Q: What is the target, and how does the starting design sit on it?

Target sequence: MFEKGEYVICGNNGICCVMDITTLHIPGVDQKRAYYLLRPVYQPASTVYVPVDTEKSSLRRALSQTEAKELIKAIPSISLIPLANEKTLERTYKEYMHQGTCEALVSLIKTIYLRKEKRISKGYKVTAVDSRYFKQAEDFLYGELSIALSLSKDEVRAYITDSLDRHPFS

Starting binder: QSVTEEIDKAYAEAEKRGVTRFLVFEVDDIIRIAPAESAEERPQELDRFGDDGKEYSFEEFLEFLEKAQQ

In silico complex, binder last:
């Protein structure tokens, strides 16, 4: 049960703030069902309603500051995605994005970063799939970490670089 | 400040930028309401949440929001 003012991760909506718990009076919606009213932190003109009673809710509490710092220190040790071939690549990326934990996002980012470096070193362009998932995963991860650390997204990138004394995901 | 007031402020700012359309998505019982930034371009929200968004005028949206907040 989340309270007003807590930060949560809501699937494709990313990092959100719980603004209220309310009911909805629109056609086709159970008028007695309670919903979390969420505001996506980085799209504040958007509003998200999530049923409180759903067993399959994708809501999870955002990392604490301590947990975020521990995650950042652990980045070098977080495993890459075991990719077998190009044909399953996008499906695997979707699975990691759906899991949506910070560790899963780090795995995805690290894996794509290394793939991008390898392709560039051979004179190839980065694939559209890799570019899209890399951007999505970074947006979600930096969004959550920015809230956990009370920094802007740009400041999070600098913080990780300074903490690891190297590029965040190299 | 009330939740409605904060949401109203965000939508009032969107209106100043010329946003006059809103999309409503429903996926797995989750309802997302998002402004459409351009009348001539496909909103990015359709790419993220599918093509089944329902469009509202600003007045229709305010009525929807008041009813949803009861």

A: The target is a CarD-like/TRCF RNAP-interacting domain-containing protein from Bacillota, possibly a single domain of it, and the binder is a 70-residue minibinder. All structures and outcomes here are computed, not measured in an experiment.

The binder's second strand pairs with a target strand through backbone hydrogen bonds, from binder I31 to target Y49 and from binder I33 to target T47. Binder R32 hydrogen-bonds to target N13, Q43 and S46, and binder D29 forms a salt bridge with target R33. From the binder's helices, F49 rests on target N12 and F64 on target I26. Each new design is compared with the reference, the best one so far.

Q: What do the binder mutations I31->T, in the second strand, and F49->I, in the second helix, do?

A: The design scores below the starting one and has no reliable predicted pose. Binder I31 lies against target Y49 and binder F49 against target N12, so smaller side chains may weaken both contacts.

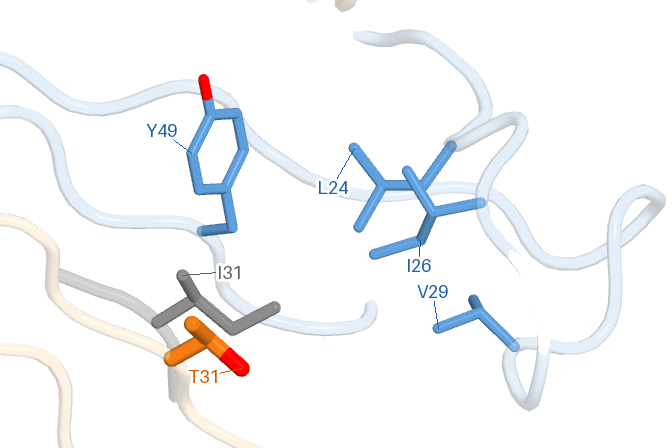
I31->T beside target L24, I26, V29 and Y49, with the old side chain gray, the new one orange and target residues blue. Dashes in these pictures mark polar contacts in a single prediction; the text counts only contacts that most of the models share.

Q: And K9->R, in the first helix?

A: The predicted effect is strongly positive, and this becomes the reference. Lysine has no steady partner, whereas arginine hydrogen-bonds to the backbone of target P44 and lies against target R39. Its broad guanidinium group may gain enough to offset that neighboring positive charge. The pose also shifts, bringing binder S2 to target D20 and binder V3 to target Y49.

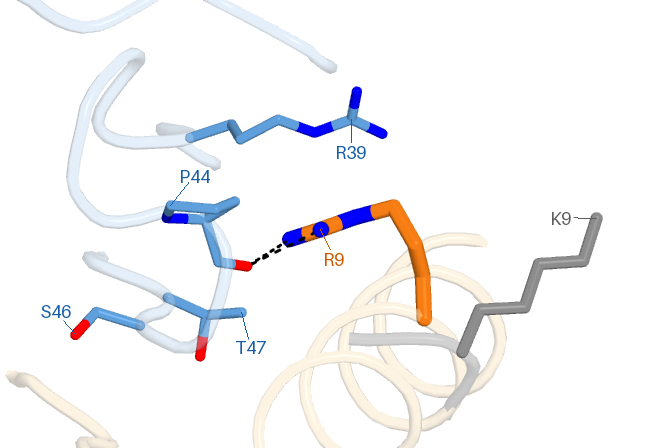
K9->R near target R39, P44 and T47, with the old binder laid onto the new pose.

Q: How about D28->E, in a loop, with I30->V in the second strand?

A: The prediction is essentially unchanged, so the reference stays. Binder D28 only grazes target K56, and glutamate finds no lasting contact. Valine packs on target V50 as isoleucine does.

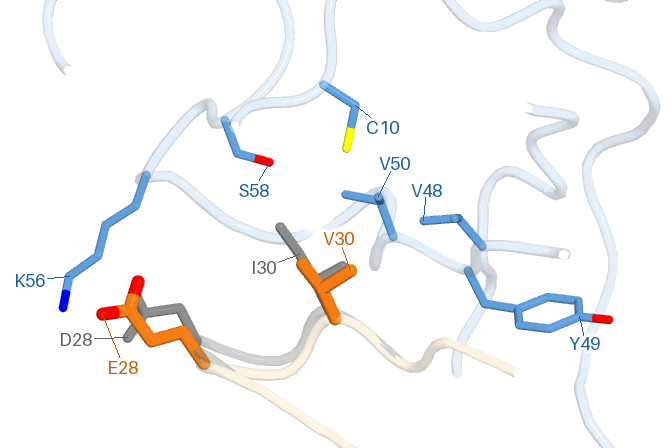
I30->V and D28->E with target V48, V50 and K56.

Q: What comes of P35->V, in the second strand, and P43->E, in the second helix?

A: This design comes out ahead in the prediction, and both mutations carry forward. Valine keeps proline's contact with target A45, and neither side chain at binder position 43 steadily touches the target. Removing prolines may relax the strand and helix, though the two effects can't be separated. The pose shifts: binder I31 gains target L24 and I26, binder R48 bonds to the backbone of target N12, and the recent contacts of binder S2 and V3 disappear.

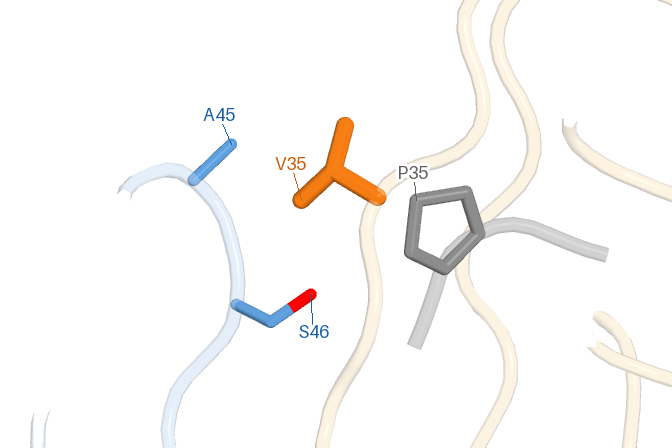
P35->V beside target A45 and S46.

Q: What about I30->M and R32->Y, both in the pairing strand?

A: They score far below the reference. Methionine still meets target V50 and tyrosine still meets target V48, but arginine's hydrogen bonds to target N13, Q43 and S46 vanish. Losing that polar network is a plausible cause.

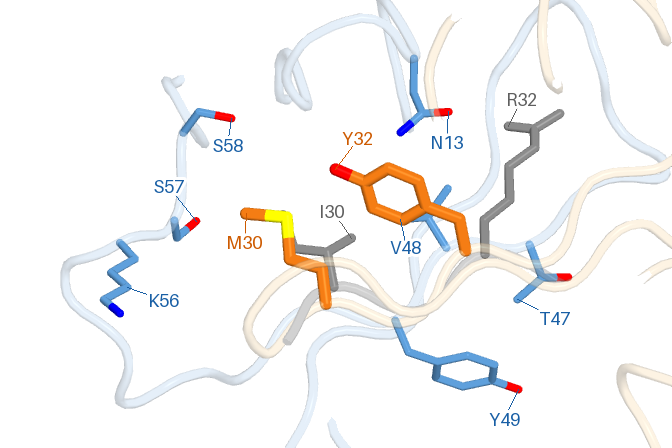
R32->Y and I30->M with target N13, V48 and Y49.

Q: And I31->K with F49->T?

A: A much weaker binder is expected, and its placement is uncertain. Lysine brings a charge to where isoleucine packs on hydrophobic target L24 and I26, while threonine removes the ring covering target N12 and N13. Either could be costly.

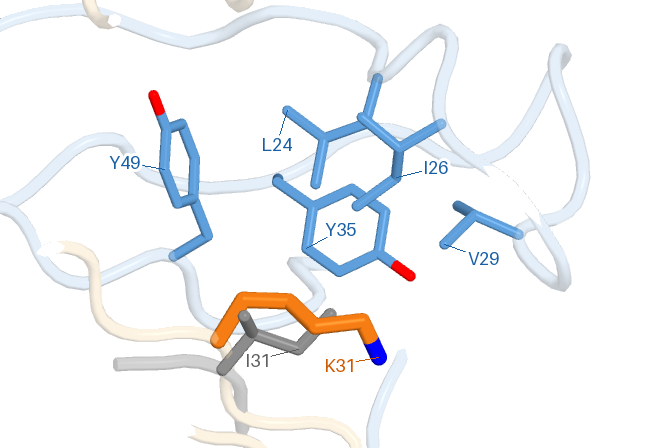
I31->K among target L24, I26, Y35 and Y49.

Q: Suppose F49->T is paired with L65->R, in the third helix?

A: The predicted effect is strongly negative. Threonine has no steady hold on target N12 or N13, probably because it is too short. Arginine reaches target P27, where leucine only brushes target H25 and I26, but binder I31 loses its packing on target L24 and I26.

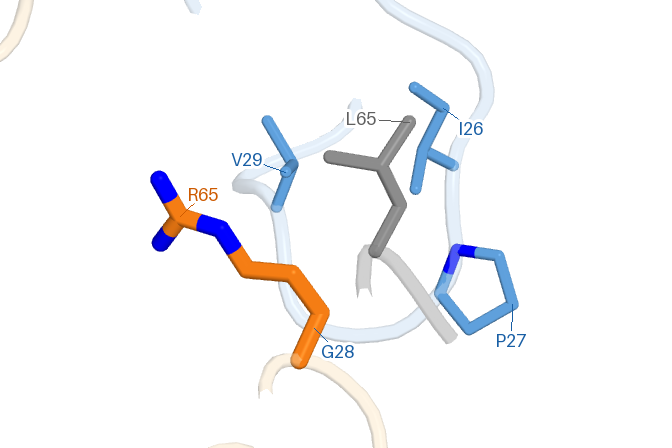
L65->R near target I26 and P27, with the old binder laid onto the new pose.

Q: How do L65->Q and A68->M, both in that helix, fare?

A: They come out behind in the prediction. Binder A68 nestles against target H25, I26 and P27, with a backbone hydrogen bond to target Q31. Methionine keeps only target I26, suggesting that its bulk fits poorly, and glutamine makes no steady contact.

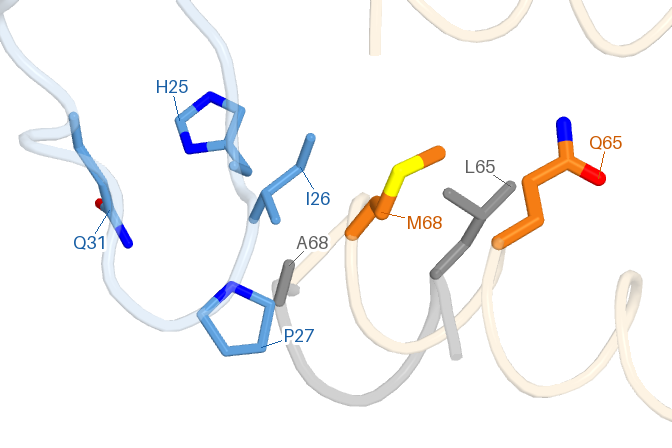
A68->M and L65->Q with target H25, I26, P27 and Q31.

Q: What about R48->Q, in the second helix, with F64->A in the third?

A: The design scores well below the reference. Glutamine still hydrogen-bonds to target N12 but lacks arginine's packing on target F140. Alanine hardly reaches target P27, whereas phenylalanine covers both it and target I26. Each mutation gives up contact surface, so both may contribute.

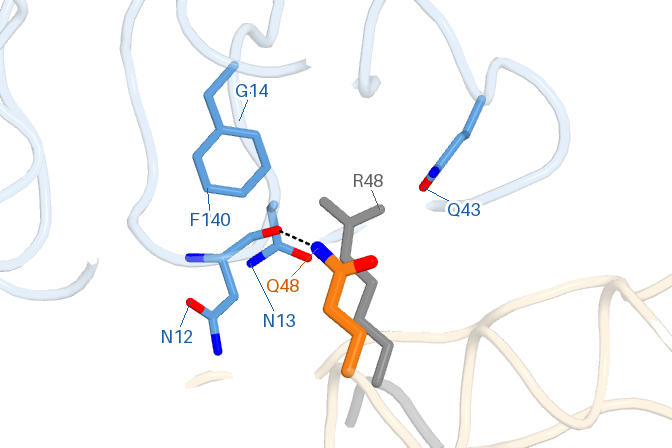
R48->Q near target N12, N13 and F140.

Q: And V27->K, in the first strand, with F64->K?

A: This is expected to be a far weaker binder. Neither residue at binder position 27 steadily contacts the target, though lysine there might disturb the fold. At binder position 64, lysine only skims target P27, a poor substitute for a ring on a nonpolar patch.

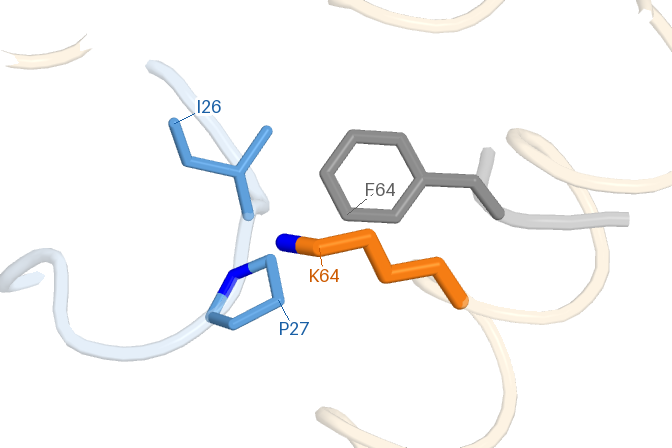
F64->K beside target I26 and P27.

Q: What does L65->A do alone?

A: It falls far behind in the prediction. Leucine's light touch on target H25 and I26 is lost, which hardly explains so large a drop. Binder I31 also loses target I26, so leucine may support the surrounding packing.

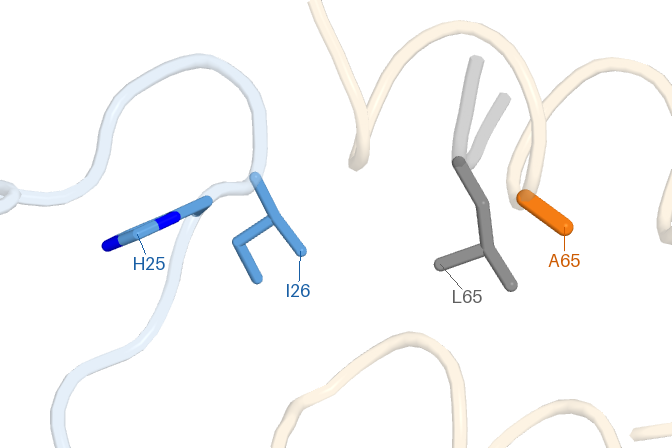
L65->A near target H25 and I26.

Q: And F49->R alone?

A: The predicted effect is large and negative. Arginine hydrogen-bonds to target N13 but gives up phenylalanine's packing on target N12 and N13. Neighboring binder R48 also loses target F140 and its bond to the backbone of target N12. Even this polar site appears to prefer a flat aromatic face.

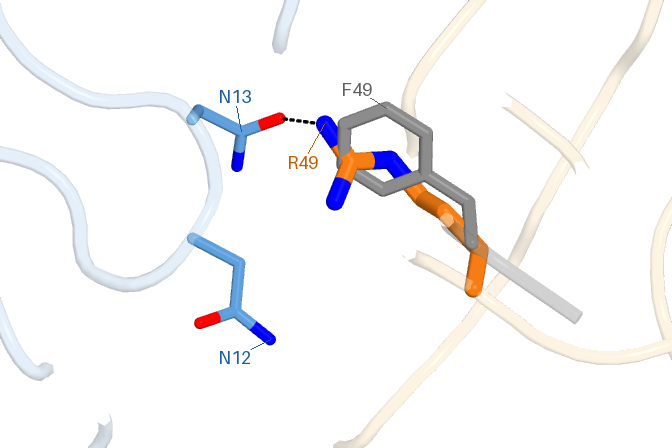
F49->R beside target N12 and N13.

Q: What happens with A34->N and V35->W, in the second strand?

A: The pair scores far below the reference. Asparagine adds a hydrogen bond to target S46, which alanine scarcely touches, and tryptophan keeps valine's contact with target A45. However, binder I31 loses target L24 and I26, so the added bulk may unseat the strand.

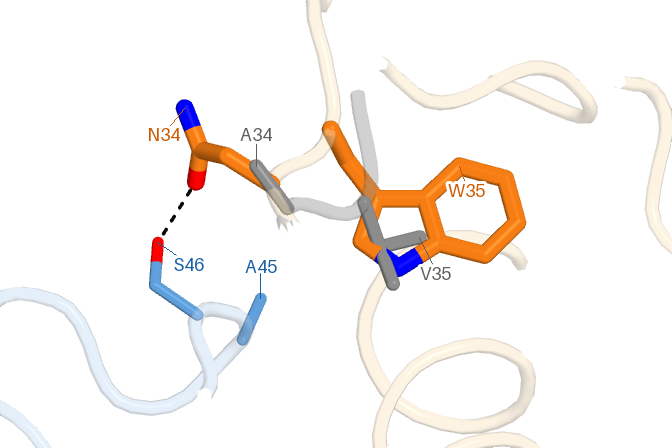
V35->W and A34->N with target A45 and S46.

Q: How about E13->L, in the first helix, with I30->V?

A: The design is expected to be a stronger binder and becomes the reference, with both mutations kept. Glutamate has no steady contact, while leucine packs on nonpolar target A45. Valine stays on target V50, and binder Q1 gains backbone hydrogen bonds to target T22, T23 and H25. The earlier neutral pair containing I30->V hints that leucine matters more, but no design isolates it.

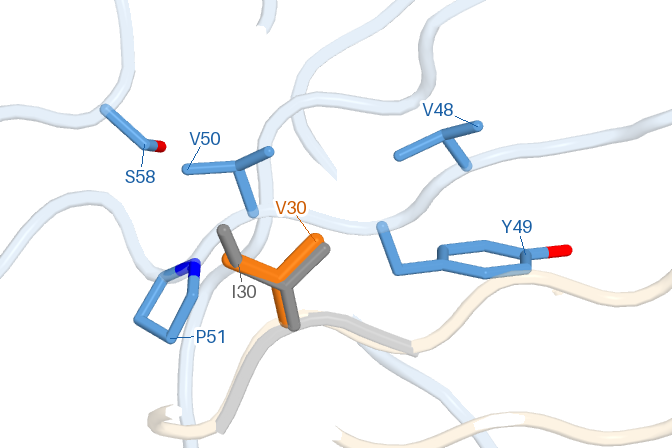
I30->V beside target V48, Y49 and V50.

Q: What about V30->A and I33->H, both in the pairing strand?

A: The predicted effect is sharply negative, and no pose can be trusted. Binder V30 packs on target V50, and binder I33 pairs with target T47. Replacing these strand-favoring, branched residues may undermine the pairing.

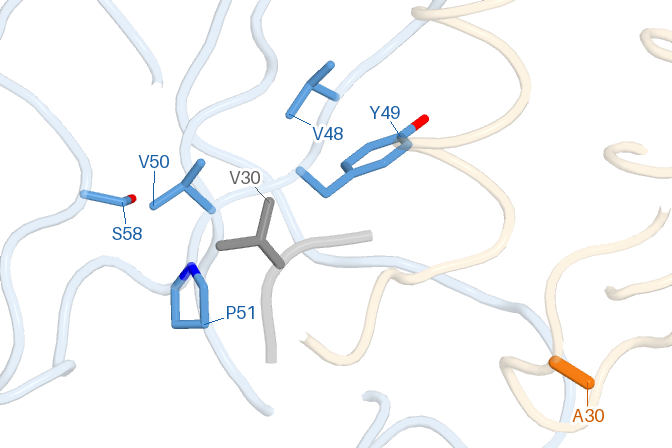
V30->A near target V48, V50 and P51, with the variant laid onto the earlier design's pose.

Q: And A34->M with F64->I?

A: They come out far behind in the prediction. Methionine packs more fully on target S46 than alanine does, but isoleucine holds only target P27, losing target I26. Binder Q1 also loses its bonds to target T23 and H25. Crowding by methionine or loss of the ring could be responsible.

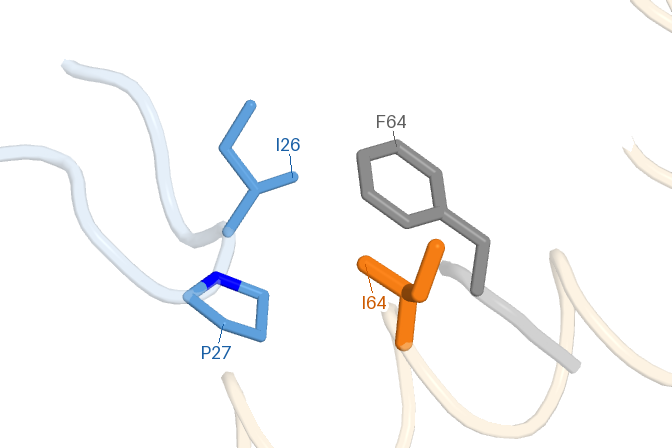
F64->I beside target I26 and P27.

Q: What do I31->A and A34->G do?

A: This design scores far below the reference, with its position on the target unresolved. Alanine is probably too small to replace isoleucine against target L24 and I26, and glycine may loosen the strand near target S46.

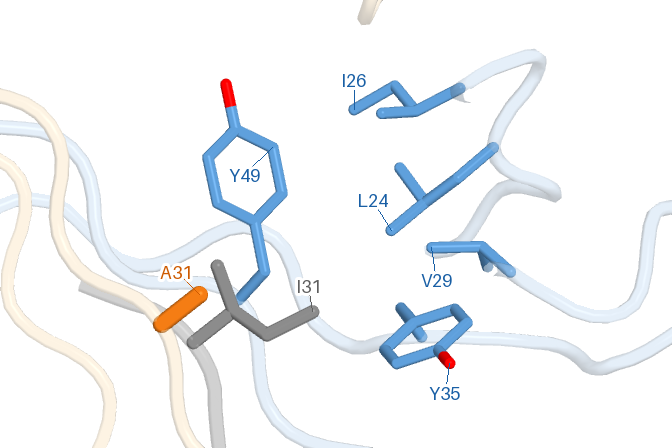
I31->A among target L24, I26, Y35 and Y49.

Q: And R32->E with R48->N?

A: A considerably weaker binder is predicted. Glutamate keeps hydrogen bonds to target N13 and S46 but misses target Q43. Asparagine keeps a backbone bond to target N12 but loses target F140. Both sites may need arginine's reach.

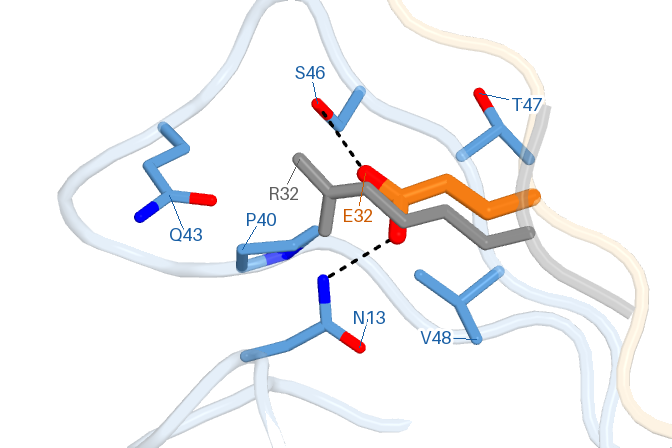
R32->E with target N13, Q43, S46 and V48.

Q: What about D29->G, in the loop before the pairing strand?

A: It scores below the reference. Glycine loses the salt bridge to target R33 and only grazes target P51, where aspartate packs. The backbone bonds of binder Q1 go too. The acidic side chain probably helps anchor this loop.

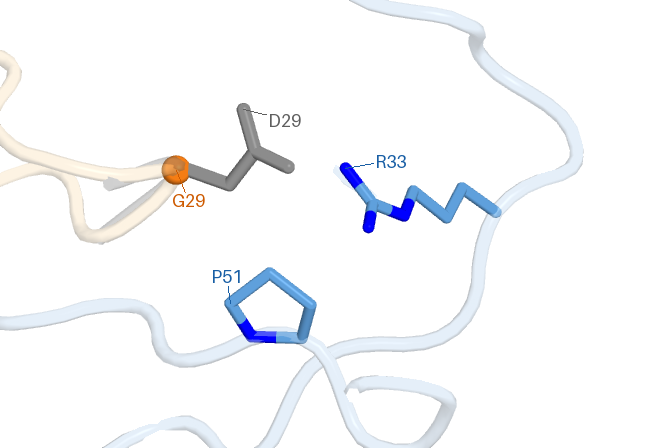
D29->G beside target R33 and P51.

Q: Which design is best overall?

A: The one carrying K9->R, E13->L, I30->V, P35->V and P43->E. It scores far above the starting design, and its interface is predicted with confidence.

Final binder: QSVTEEIDRAYALAEKRGVTRFLVFEVDDVIRIAVAESAEEREQELDRFGDDGKEYSFEEFLEFLEKAQQ

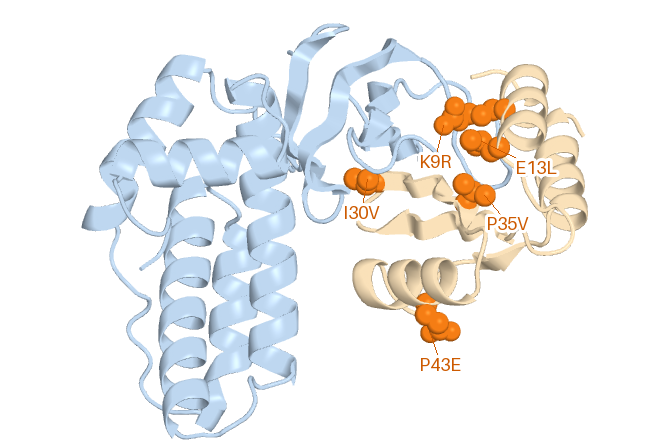
The whole final complex, with the target pale blue, the binder pale orange and side chains that differ from the start as orange spheres.

Q: What does this target want from a binder?

A: The predictions favor a strand paired with target T47 and Y49, built on branched hydrophobic residues: valine or isoleucine at binder position 30, and isoleucine at 31 and 33. The nonpolar patch of target L24, I26 and P27 suits binder I31, aromatic F64 and small A68, with binder L65 apparently in support. Binder F49 supplies a second ring, over target N12 and N13.

The favored polar anchors are binder R9 toward the backbone of target P44 and A45, binder R32 among target N13, Q43 and S46, binder R48 at target N12 and F140, and acidic binder D29 opposite target R33. Binder L13 offers a nonpolar partner for target A45.

The predictions disfavor shrinking the hydrophobic anchors or making them charged, replacing binder R32 or R48, and adding bulk at binder positions 34 and 68, although much of that evidence comes from paired mutations.